The target is sirohydrochlorin cobaltochelatase from Candidatus Manganitrophaceae bacterium.

Target sequence: MTADKNALQNKDMTNALKSSNIIIVLAMHGTPPKDFPKTEHKELFEIRAALKHATNPSKALKARHDFLDKKMRLWPRTEKNDPFHFGSMALGHQLEKQSRFKVIVGFNEFCDPDLDKAIREAVGLADKKVLVTTPMMTRGGSHSKGDIPSAIAGVKKDFPKTDIIYAWPFPTSEIAGFLSAQIQVFL

Starting minibinder sequence: SLSELLKENPELKKKHDKMVSKLDKFEAELKREARELGEGASARARRRLKRKAKKRARKAARKISRELGDDDESDALDYLLSIVDFILS

Co-folded model of the target and the binder:
Amino acid sequence: MTADKNALQNKDMTNALKSSNIIIVLAMHGTPPKDFPKTEHKELFEIRAALKHATNPSKALKARHDFLDKKMRLWPRTEKNDPFHFGSMALGHQLEKQSRFKVIVGFNEFCDPDLDKAIREAVGLADKKVLVTTPMMTRGGSHSKGDIPSAIAGVKKDFPKTDIIYAWPFPTSEIAGFLSAQIQVFL
Amino acid sequence: SLSELLKENPELKKKHDKMVSKLDKFEAELKREARELGEGASARARRRLKRKAKKRARKAARKISRELGDDDESDALDYLLSIVDFILS
């Protein structure tokens, strides 16, 4: 392959990425890694349970929560300790392949990047538009109705010129169509 | 501190202490069952105990979430499953 041919191919790929100015954020729930230190995991859970019903927690308690939360989010992931993480990344890869837009996977809990970080990274790479989606197909879930919209609203405040769209909910008929097609494969 | 928050909120403290007791009881019972199974137990026997323990974890998570007034049991379940994986790894 000549140098001119390689340069032309690289230019075409660069132009395709430039004209593909939409970034997708795939919002996943996340899971704790199975090998996280047990004492610290217990402490994190106990603090979170108390904080869910508290109105004025001390700065020190919040700082301890944030330290443990960050430690868990940055904990190295392997197929063994967090298979859900790798399933999430695989789904993100397939979504990128099939949509032809760059996909950033973000996690609501337990994993890095969190949703705020993922959406901000997407805004930094997007020209005009960021689409946030989730595999949570059914309506009524607190994470789809609360956590994801809250993260979007927080980023929109700082980047009002970027069009950040929550591509949810799914039409029920489309969900049924998807599941029906899968069932046909197994008949 | 967590102790100070709970002291200022007696109703929350009561529910929180109950939750911690259930977590501790779950862990102690599973440790006991794992010891009774022994290190020489077959992989199949360990997998069977692990499957039963996960089933108990789901039931316990639902009860804890109900007691706390939470609609979402996922945090309790994730922690209880981490106990199962730790003890029966």
């Amino acid at each position: 392959m000549t140098a001119d041919k390689n340069a032309l191919q690289n230019k075409d790929m660069t132009n395709a990425l430039k004209s593909s100015n939409i970034i997708i954020v795939l919002a996943m729930h996340g899971t704790p890694p199975k090998d996280f230190p047990k004492t610290e995991h217990k402490e994190l859970f106990e603090i979170r349970a108390a904080l869910k019903h508290a109105t004025n927690p001390s700065k020190a308690l919040k700082a301890r929560h944030d330290f443990l939360d960050k430690k868990m989010r940055l904990w190295p992931r392997t197929e063994k300790n967090d298979p859900f993480h790798f399933g999430s990344m695989a789904l993100g890869h397939q979504l990128e392949k099939q949509s032809r837009f760059k996909v950033i996977v973000g996690f609501n809990e337990f994993c890095d990047p969190d949703l705020d970080k993922a959406i901000r990274e997407a805004v930094g790479l997007a020209d005009k538009k960021v689409l946030v989606t989730t595999p949570m197909m059914t309506r009524g879930g607190s994470h789809s109705k609360g956590d994801i919209p809250s993260a979007i609203a927080g980023v929109k405040k700082d980047f009002p010129k970027t069009d950040i769209i929550y591509a949810w909910p799914f039409p029920t008929s489309e969900i049924a169509g998807f599941l029906s097609a899968q069932i046909q494969v197994f008949l | 501190s967590l102790s100070e928050l709970l002291k200022e909120n007696p109703e929350l403290k009561k529910k929180h202490d109950k939750m911690v007791s259930k977590l501790d009881k779950f862990e102690a019972e599973l440790k006991r069952e794992a010891r009774e199974l022994g290190e020489g137990a077959s992989a199949r026997a360990r997998r069977r105990l692990k499957r039963k323990a996960k089933k108990r974890a789901r039931k316990a998570a639902r009860k804890i979430s109900r007691e706390l007034g939470d609609d979402d049991e996922s945090d309790a379940l994730d922690y209880l499953l981490s106990i199962v994986d730790f003890i029966l790894s």

All structures and effects on binding described here were computed, not measured.

The first design changed the binder's L to K at position 5 and L to Q at position 68. L5, in helix 1, had rested against the target's A50, A54 and L61, while the backbone of L68, in helix 3, hydrogen-bonded to the target's H53. The pair appeared highly detrimental to predicted binding. No reliable pose emerged. A charged lysine probably suits that greasy patch poorly, though either substitution could have been responsible.

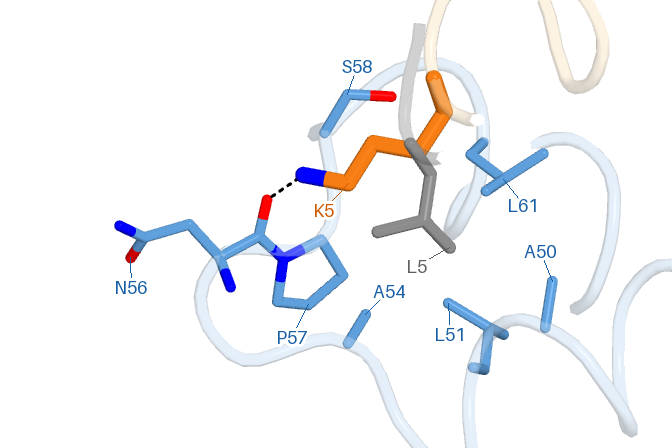
L to K at position 5 beside the target's A50, A54 and L61, with the old side chain gray, the new one orange and target residues blue. Here and below, any dashes link polar atoms that lie close in one sampled model; the text counts only contacts that most of the models share.

The next design tried L to I at position 5, L to A at 68 and F to L at 86, where the phenylalanine in helix 4 had leaned on the target's K38. The modelled grip on the target loosened sharply. With no trustworthy pose, contacts could not explain why. All three positions stayed nonpolar, so shape or size may have mattered.

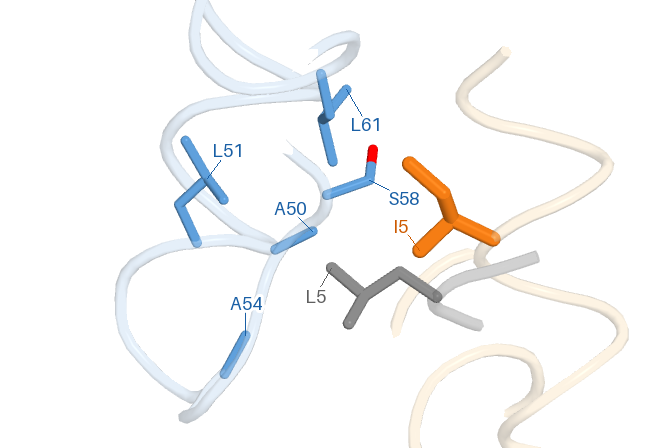
L to I at position 5 near the target's A50, A54 and L61, with the variant laid onto the earlier design's pose.

Then came two substitutions in helix 3: S to A at position 65, which had no lasting target contact, and L to M at 68, the backbone partner of the target's H53. Their predicted effect was to strengthen binding, and this became the best design so far. M68 kept the backbone hydrogen bond and also reached the target's A49. Elsewhere, the binder's L2 gained contact with the target's I47, and its S82 lost a hydrogen bond to H41. Flexible methionine plausibly filled space that leucine could not, although helix-friendly A65 may also have helped.

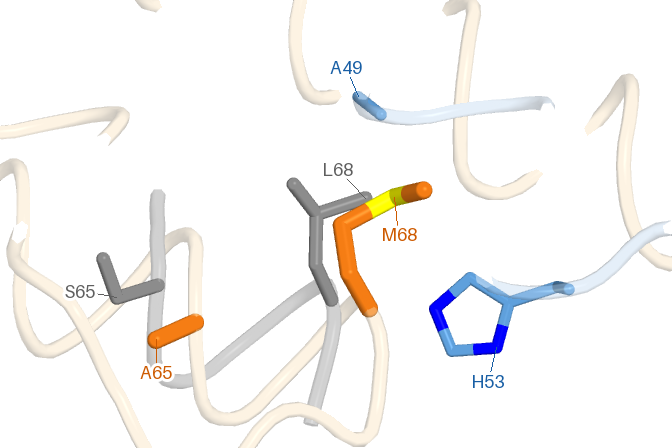
L to M at position 68 and S to A at 65, with the target's A49 and H53.

On that new base, M became F at position 19 and Y became F at 79. M19, in helix 2, had lain against the target's F45, E46 and A49, and Y79, in helix 4, against H41, K42 and F45. In this variant, the computed interaction was greatly weakened. The binder found no convincing placement. A rigid ring at 19 may have crowded the target's helix, but the lost hydroxyl at 79 was not tested separately.

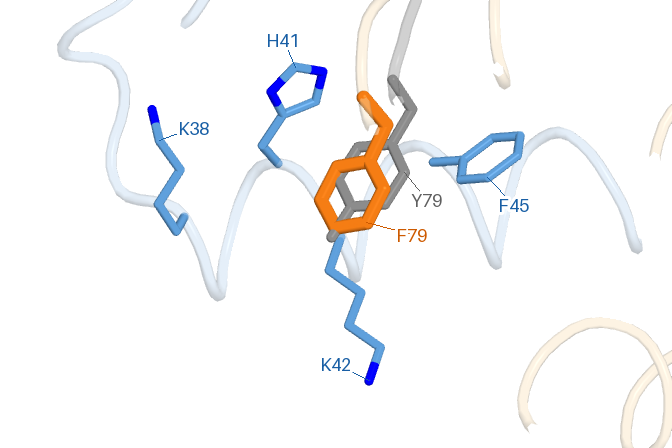
Y to F at position 79, with the target's K38, H41, K42 and F45.

Another design combined D to S at position 72, a loop residue hydrogen-bonded to the target's S142, with F to E at 86, beside the target's K38. The bottom line was essentially unaffected predicted binding, so neither was kept. S72 only grazed the target's F45, A49 and K52, while E86 still lay against K38. The binder's D75 gained a salt bridge to R48 and its D70 lost a hydrogen bond to H53, among other shifts that may have balanced out.

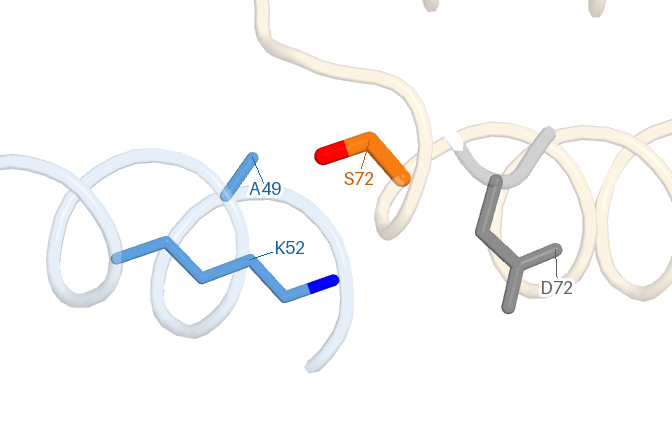
D to S at position 72 near the target's A49 and K52, with the old binder laid onto the new pose.

Next were D to I at position 24, S to A at 82 and F to M at 86. D24, in helix 2, had formed a salt bridge with the target's K42, S82 had brushed H41, and F86 had touched K38. The takeaway was that modelled binding held steady, and the substitutions were dropped. I24 made no stable contact, while A82 and M86 touched the same residues as their predecessors. The K42 salt bridge therefore seemed dispensable.

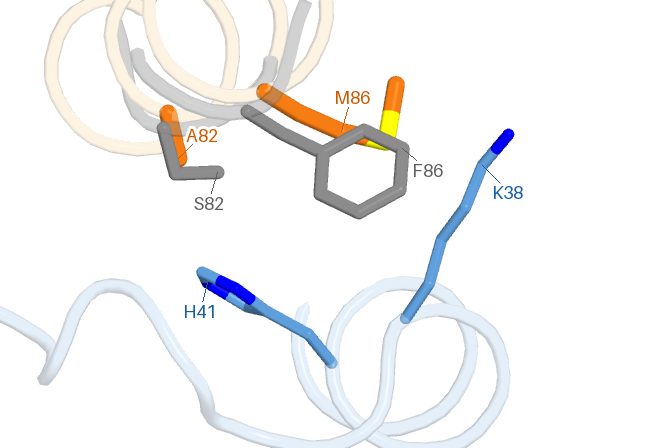
F to M at position 86 and S to A at 82, with the target's K38 and H41.

The following design made D to M at position 70 and Y to H at 79. From its loop, D70 had made a salt bridge to the target's K52 and a hydrogen bond to H53, while Y79 had covered H41, K42 and F45. These changes appeared very damaging to predicted binding. M70 settled against the target's F45 and A49 instead, and H79 kept the tyrosine's neighbors. Losing the charge pair with K52 could have been costly, as could the smaller, more polar ring at 79.

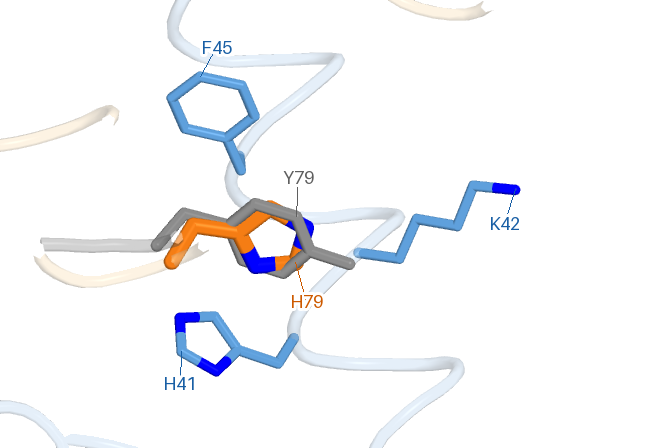
Y to H at position 79, with the target's H41, K42 and F45.

In helix 1, L became I at position 2 and L became Y at 5. L2 had sat against the target's E46 and I47, and L5 now against A54 and L61. The computed grip neither tightened nor loosened appreciably, and the leucines stayed. I2 added contact with the target's L61, and Y5 extended to N56 and P57. Meanwhile, the binder's D78 and D85 slipped off the target's F110 and K34, perhaps offsetting those gains.

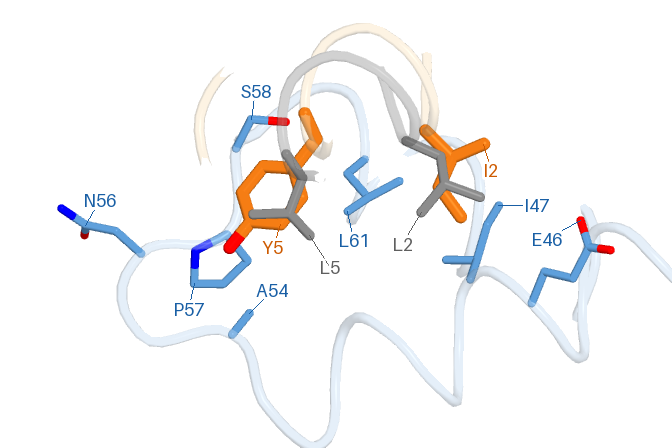
L to Y at position 5 and L to I at 2, with the target's E46, I47, A54, N56, P57 and L61.

The same leucines, from the same patch, were then changed differently: L to Q at position 2 and L to W at 5. What this did to predicted binding was weaken it severely. No dependable pose remained. Since tyrosine had fitted at 5, a ring alone was unlikely to be the problem. Tryptophan may have been too large, or glutamine too polar for the target's I47.

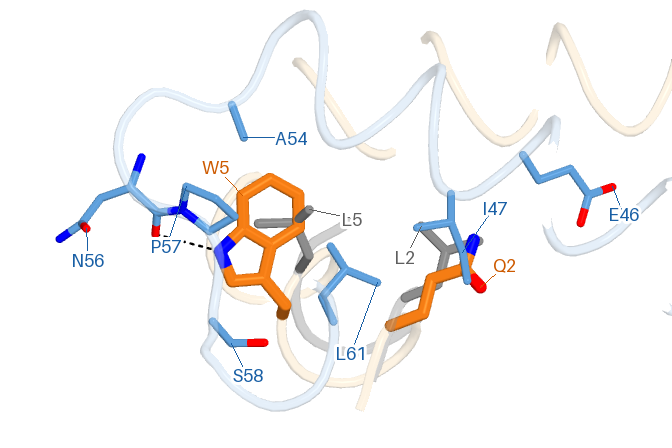
L to W at position 5 and L to Q at 2, with the target's E46, I47, A54 and L61.

A further design paired L to I at position 12 with D to A at 85. L12, in helix 2, had touched the target's A50 and H53, and D85, in helix 4, its K34. Here the modelled interaction was weakened. I12 retained H53 but lost A50, A85 still met K34, and the binder's D70 gave up its hydrogen bond to H53. Isoleucine's branching close to the backbone may have spoiled the fit, though removing an acid beside a lysine could also have counted.

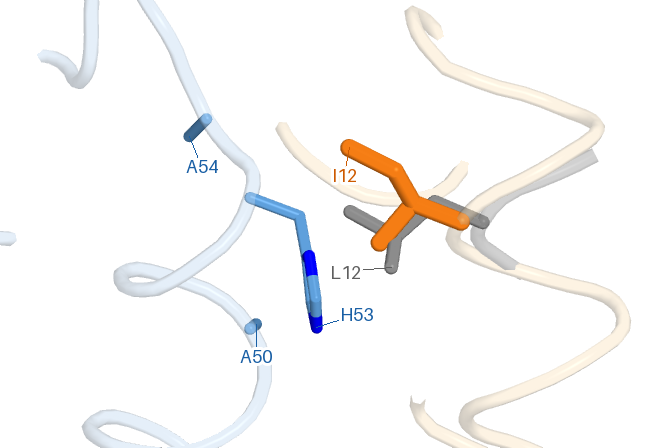
L to I at position 12, with the target's A50, H53 and A54.

Y to F at position 79 returned, this time with F to D at 86. The old rings had met the target's H41, K42 and F45, and its K38, respectively. The bottom line was little change in predicted binding, and neither was adopted. F79 held all the tyrosine's partners and added K38, with which D86 formed a salt bridge. The hydroxyl thus looked optional, making phenylalanine at 19 the likelier cause of the earlier drop.

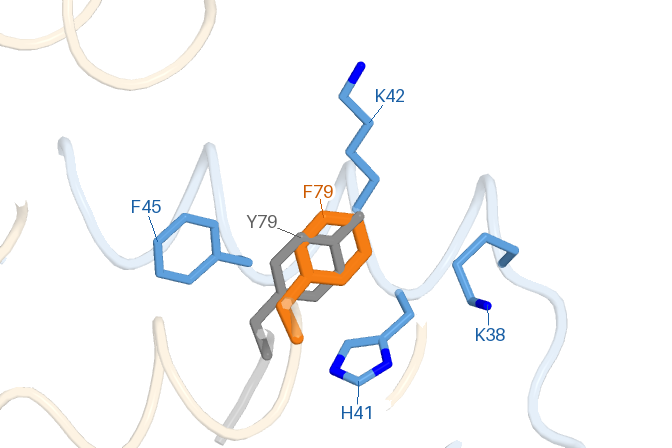
Y to F at position 79, shown with the target's K38, H41, K42 and F45.

Next, E became D at position 73, a loop site without steady target contact, and D became F at 78. D78, in helix 4, had lain against the target's P32 and F110, close to the like charge of E109. The takeaway was that computed binding improved, making this the best design so far. F78 packed against the target's T31, P32 and F110, and the binder's D75 gained a salt bridge to R48. D73 still made no lasting contact. The likeliest explanation was that a ring suited this nonpolar surface and removed a repulsion, though it was not tested alone.

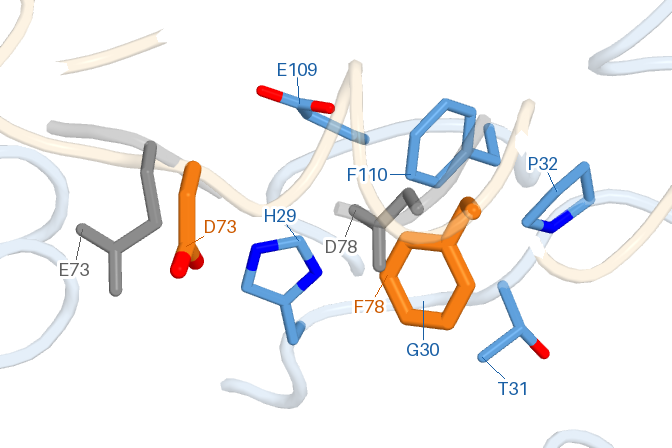
D to F at position 78 and E to D at 73, with the target's T31, P32, E109 and F110.

Building on that, a design made K to R at position 22, A to L at 60 and V to I at 84, in helices 2, 3 and 4. None of the old residues touched the target consistently. The trio appeared inconsequential for predicted binding and was set aside. The new side chains also stayed off the interface, which probably explained the result.

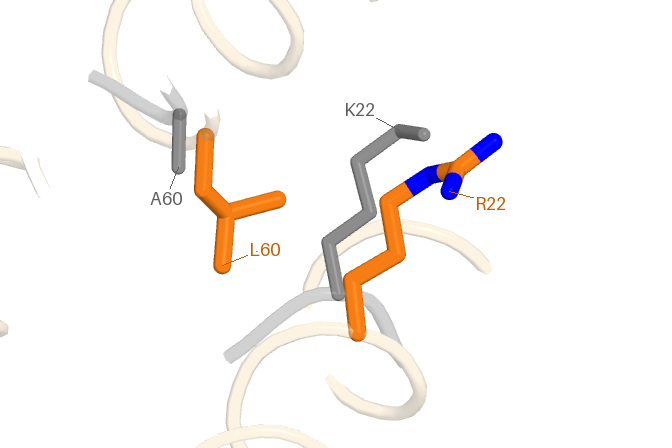
K to R at position 22 and A to L at 60, with no target residue close enough to be drawn.

A to L at position 60 was tried again with S to G at position 1, where the serine had skimmed the target's S58 and L61. The modelled grip stayed much as it was, so neither was retained. G1 just brushed L61, and the binder's L60 remained out of contact. The tip of the chain apparently contributed little.

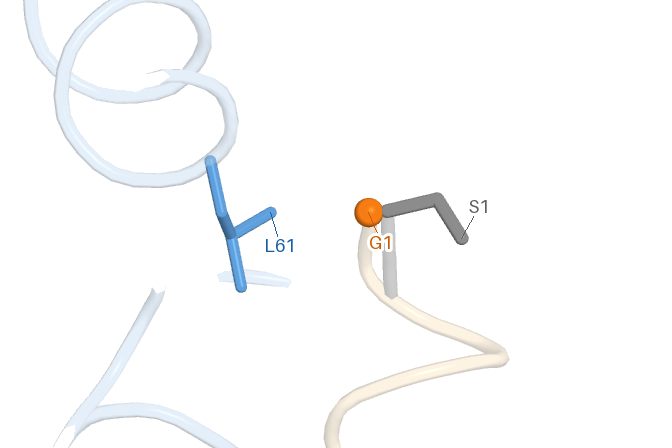
S to G at position 1, with the target's L61.

Then L became I at position 23, in helix 2, and A became M at 76, in helix 4. Both old residues had pressed on the target's F45. The predicted effect was to leave binding as it was, and the pair was not carried forward. Both replacements still met F45. The binder's H16 gained contact with the target's A49 while its M68 lost it, among other shifts, suggesting that the packing was rearranged without net benefit.

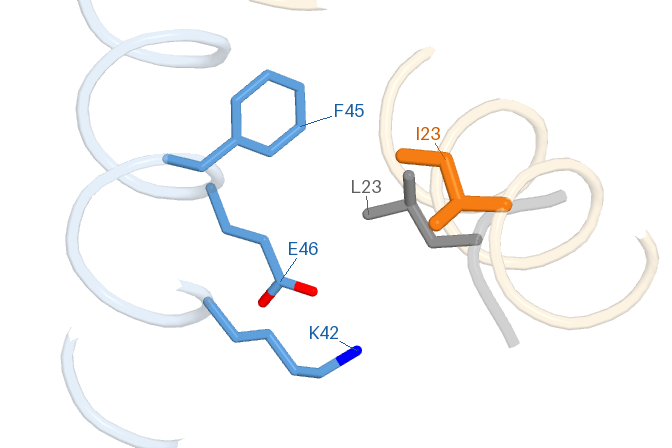
L to I at position 23, with the target's K42, F45 and E46.

Another design combined L to A at position 23, A to L at 60 and D to H at 85. L23 had packed against the target's F45, A60 had been off the interface, and D85 by now only grazed the target's K34. In this variant, the predicted interaction was strengthened, and all three were kept. A23 scarcely reached F45, H85 lay against K34, and the binder's H16 gained contact with A49. L60 still made no steady contact and had twice been part of neutral designs. The gain therefore more likely came from position 23 or 85, although the contacts did not clearly explain it.

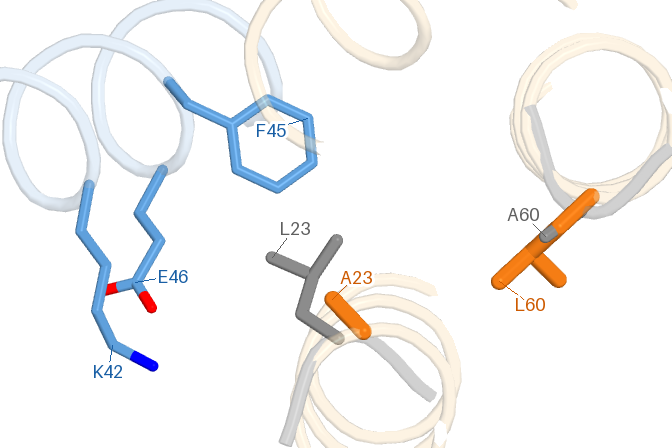
L to A at position 23 and A to L at 60, with the target's K42, F45 and E46.

That last design was the best overall, with a confidently modelled interface and far better predicted binding than the start. It carried L to A at 23, A to L at 60, S to A at 65, L to M at 68, E to D at 73, D to F at 78 and D to H at 85.

Final sequence: SLSELLKENPELKKKHDKMVSKADKFEAELKREARELGEGASARARRRLKRKAKKRARKLARKIAREMGDDDDSDALFYLLSIVHFILS

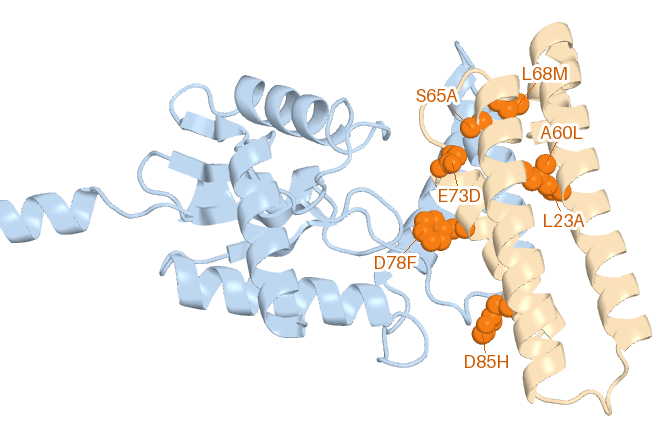
The final complex, with the target pale blue, the binder pale orange and side chains that differ from the start as orange spheres.

For this target, the predictions favor mostly nonpolar cover along the helical face from H41 to H53 and on to L61. On the binder, that means leucines at 2, 5 and 12, methionines at 19 and 68, and tyrosine or phenylalanine at 79, with H16 hydrogen-bonding to the backbone of the target's E46. They also favor phenylalanine at 78 against the target's P32 and F110, and aspartates at 70 and 75 facing its K52 and R48. Binder positions 24, 72 and 86 seem more forgiving, position 23 does not need a large side chain, and histidine fits at 85.

The predictions argue against polar residues at 2 and 68, alanine at 68, lysine, isoleucine or tryptophan at 5, isoleucine at 12, phenylalanine at 19, methionine at 70 and histidine at 79. Each was tested only alongside other substitutions, so these are cautions rather than firm rules.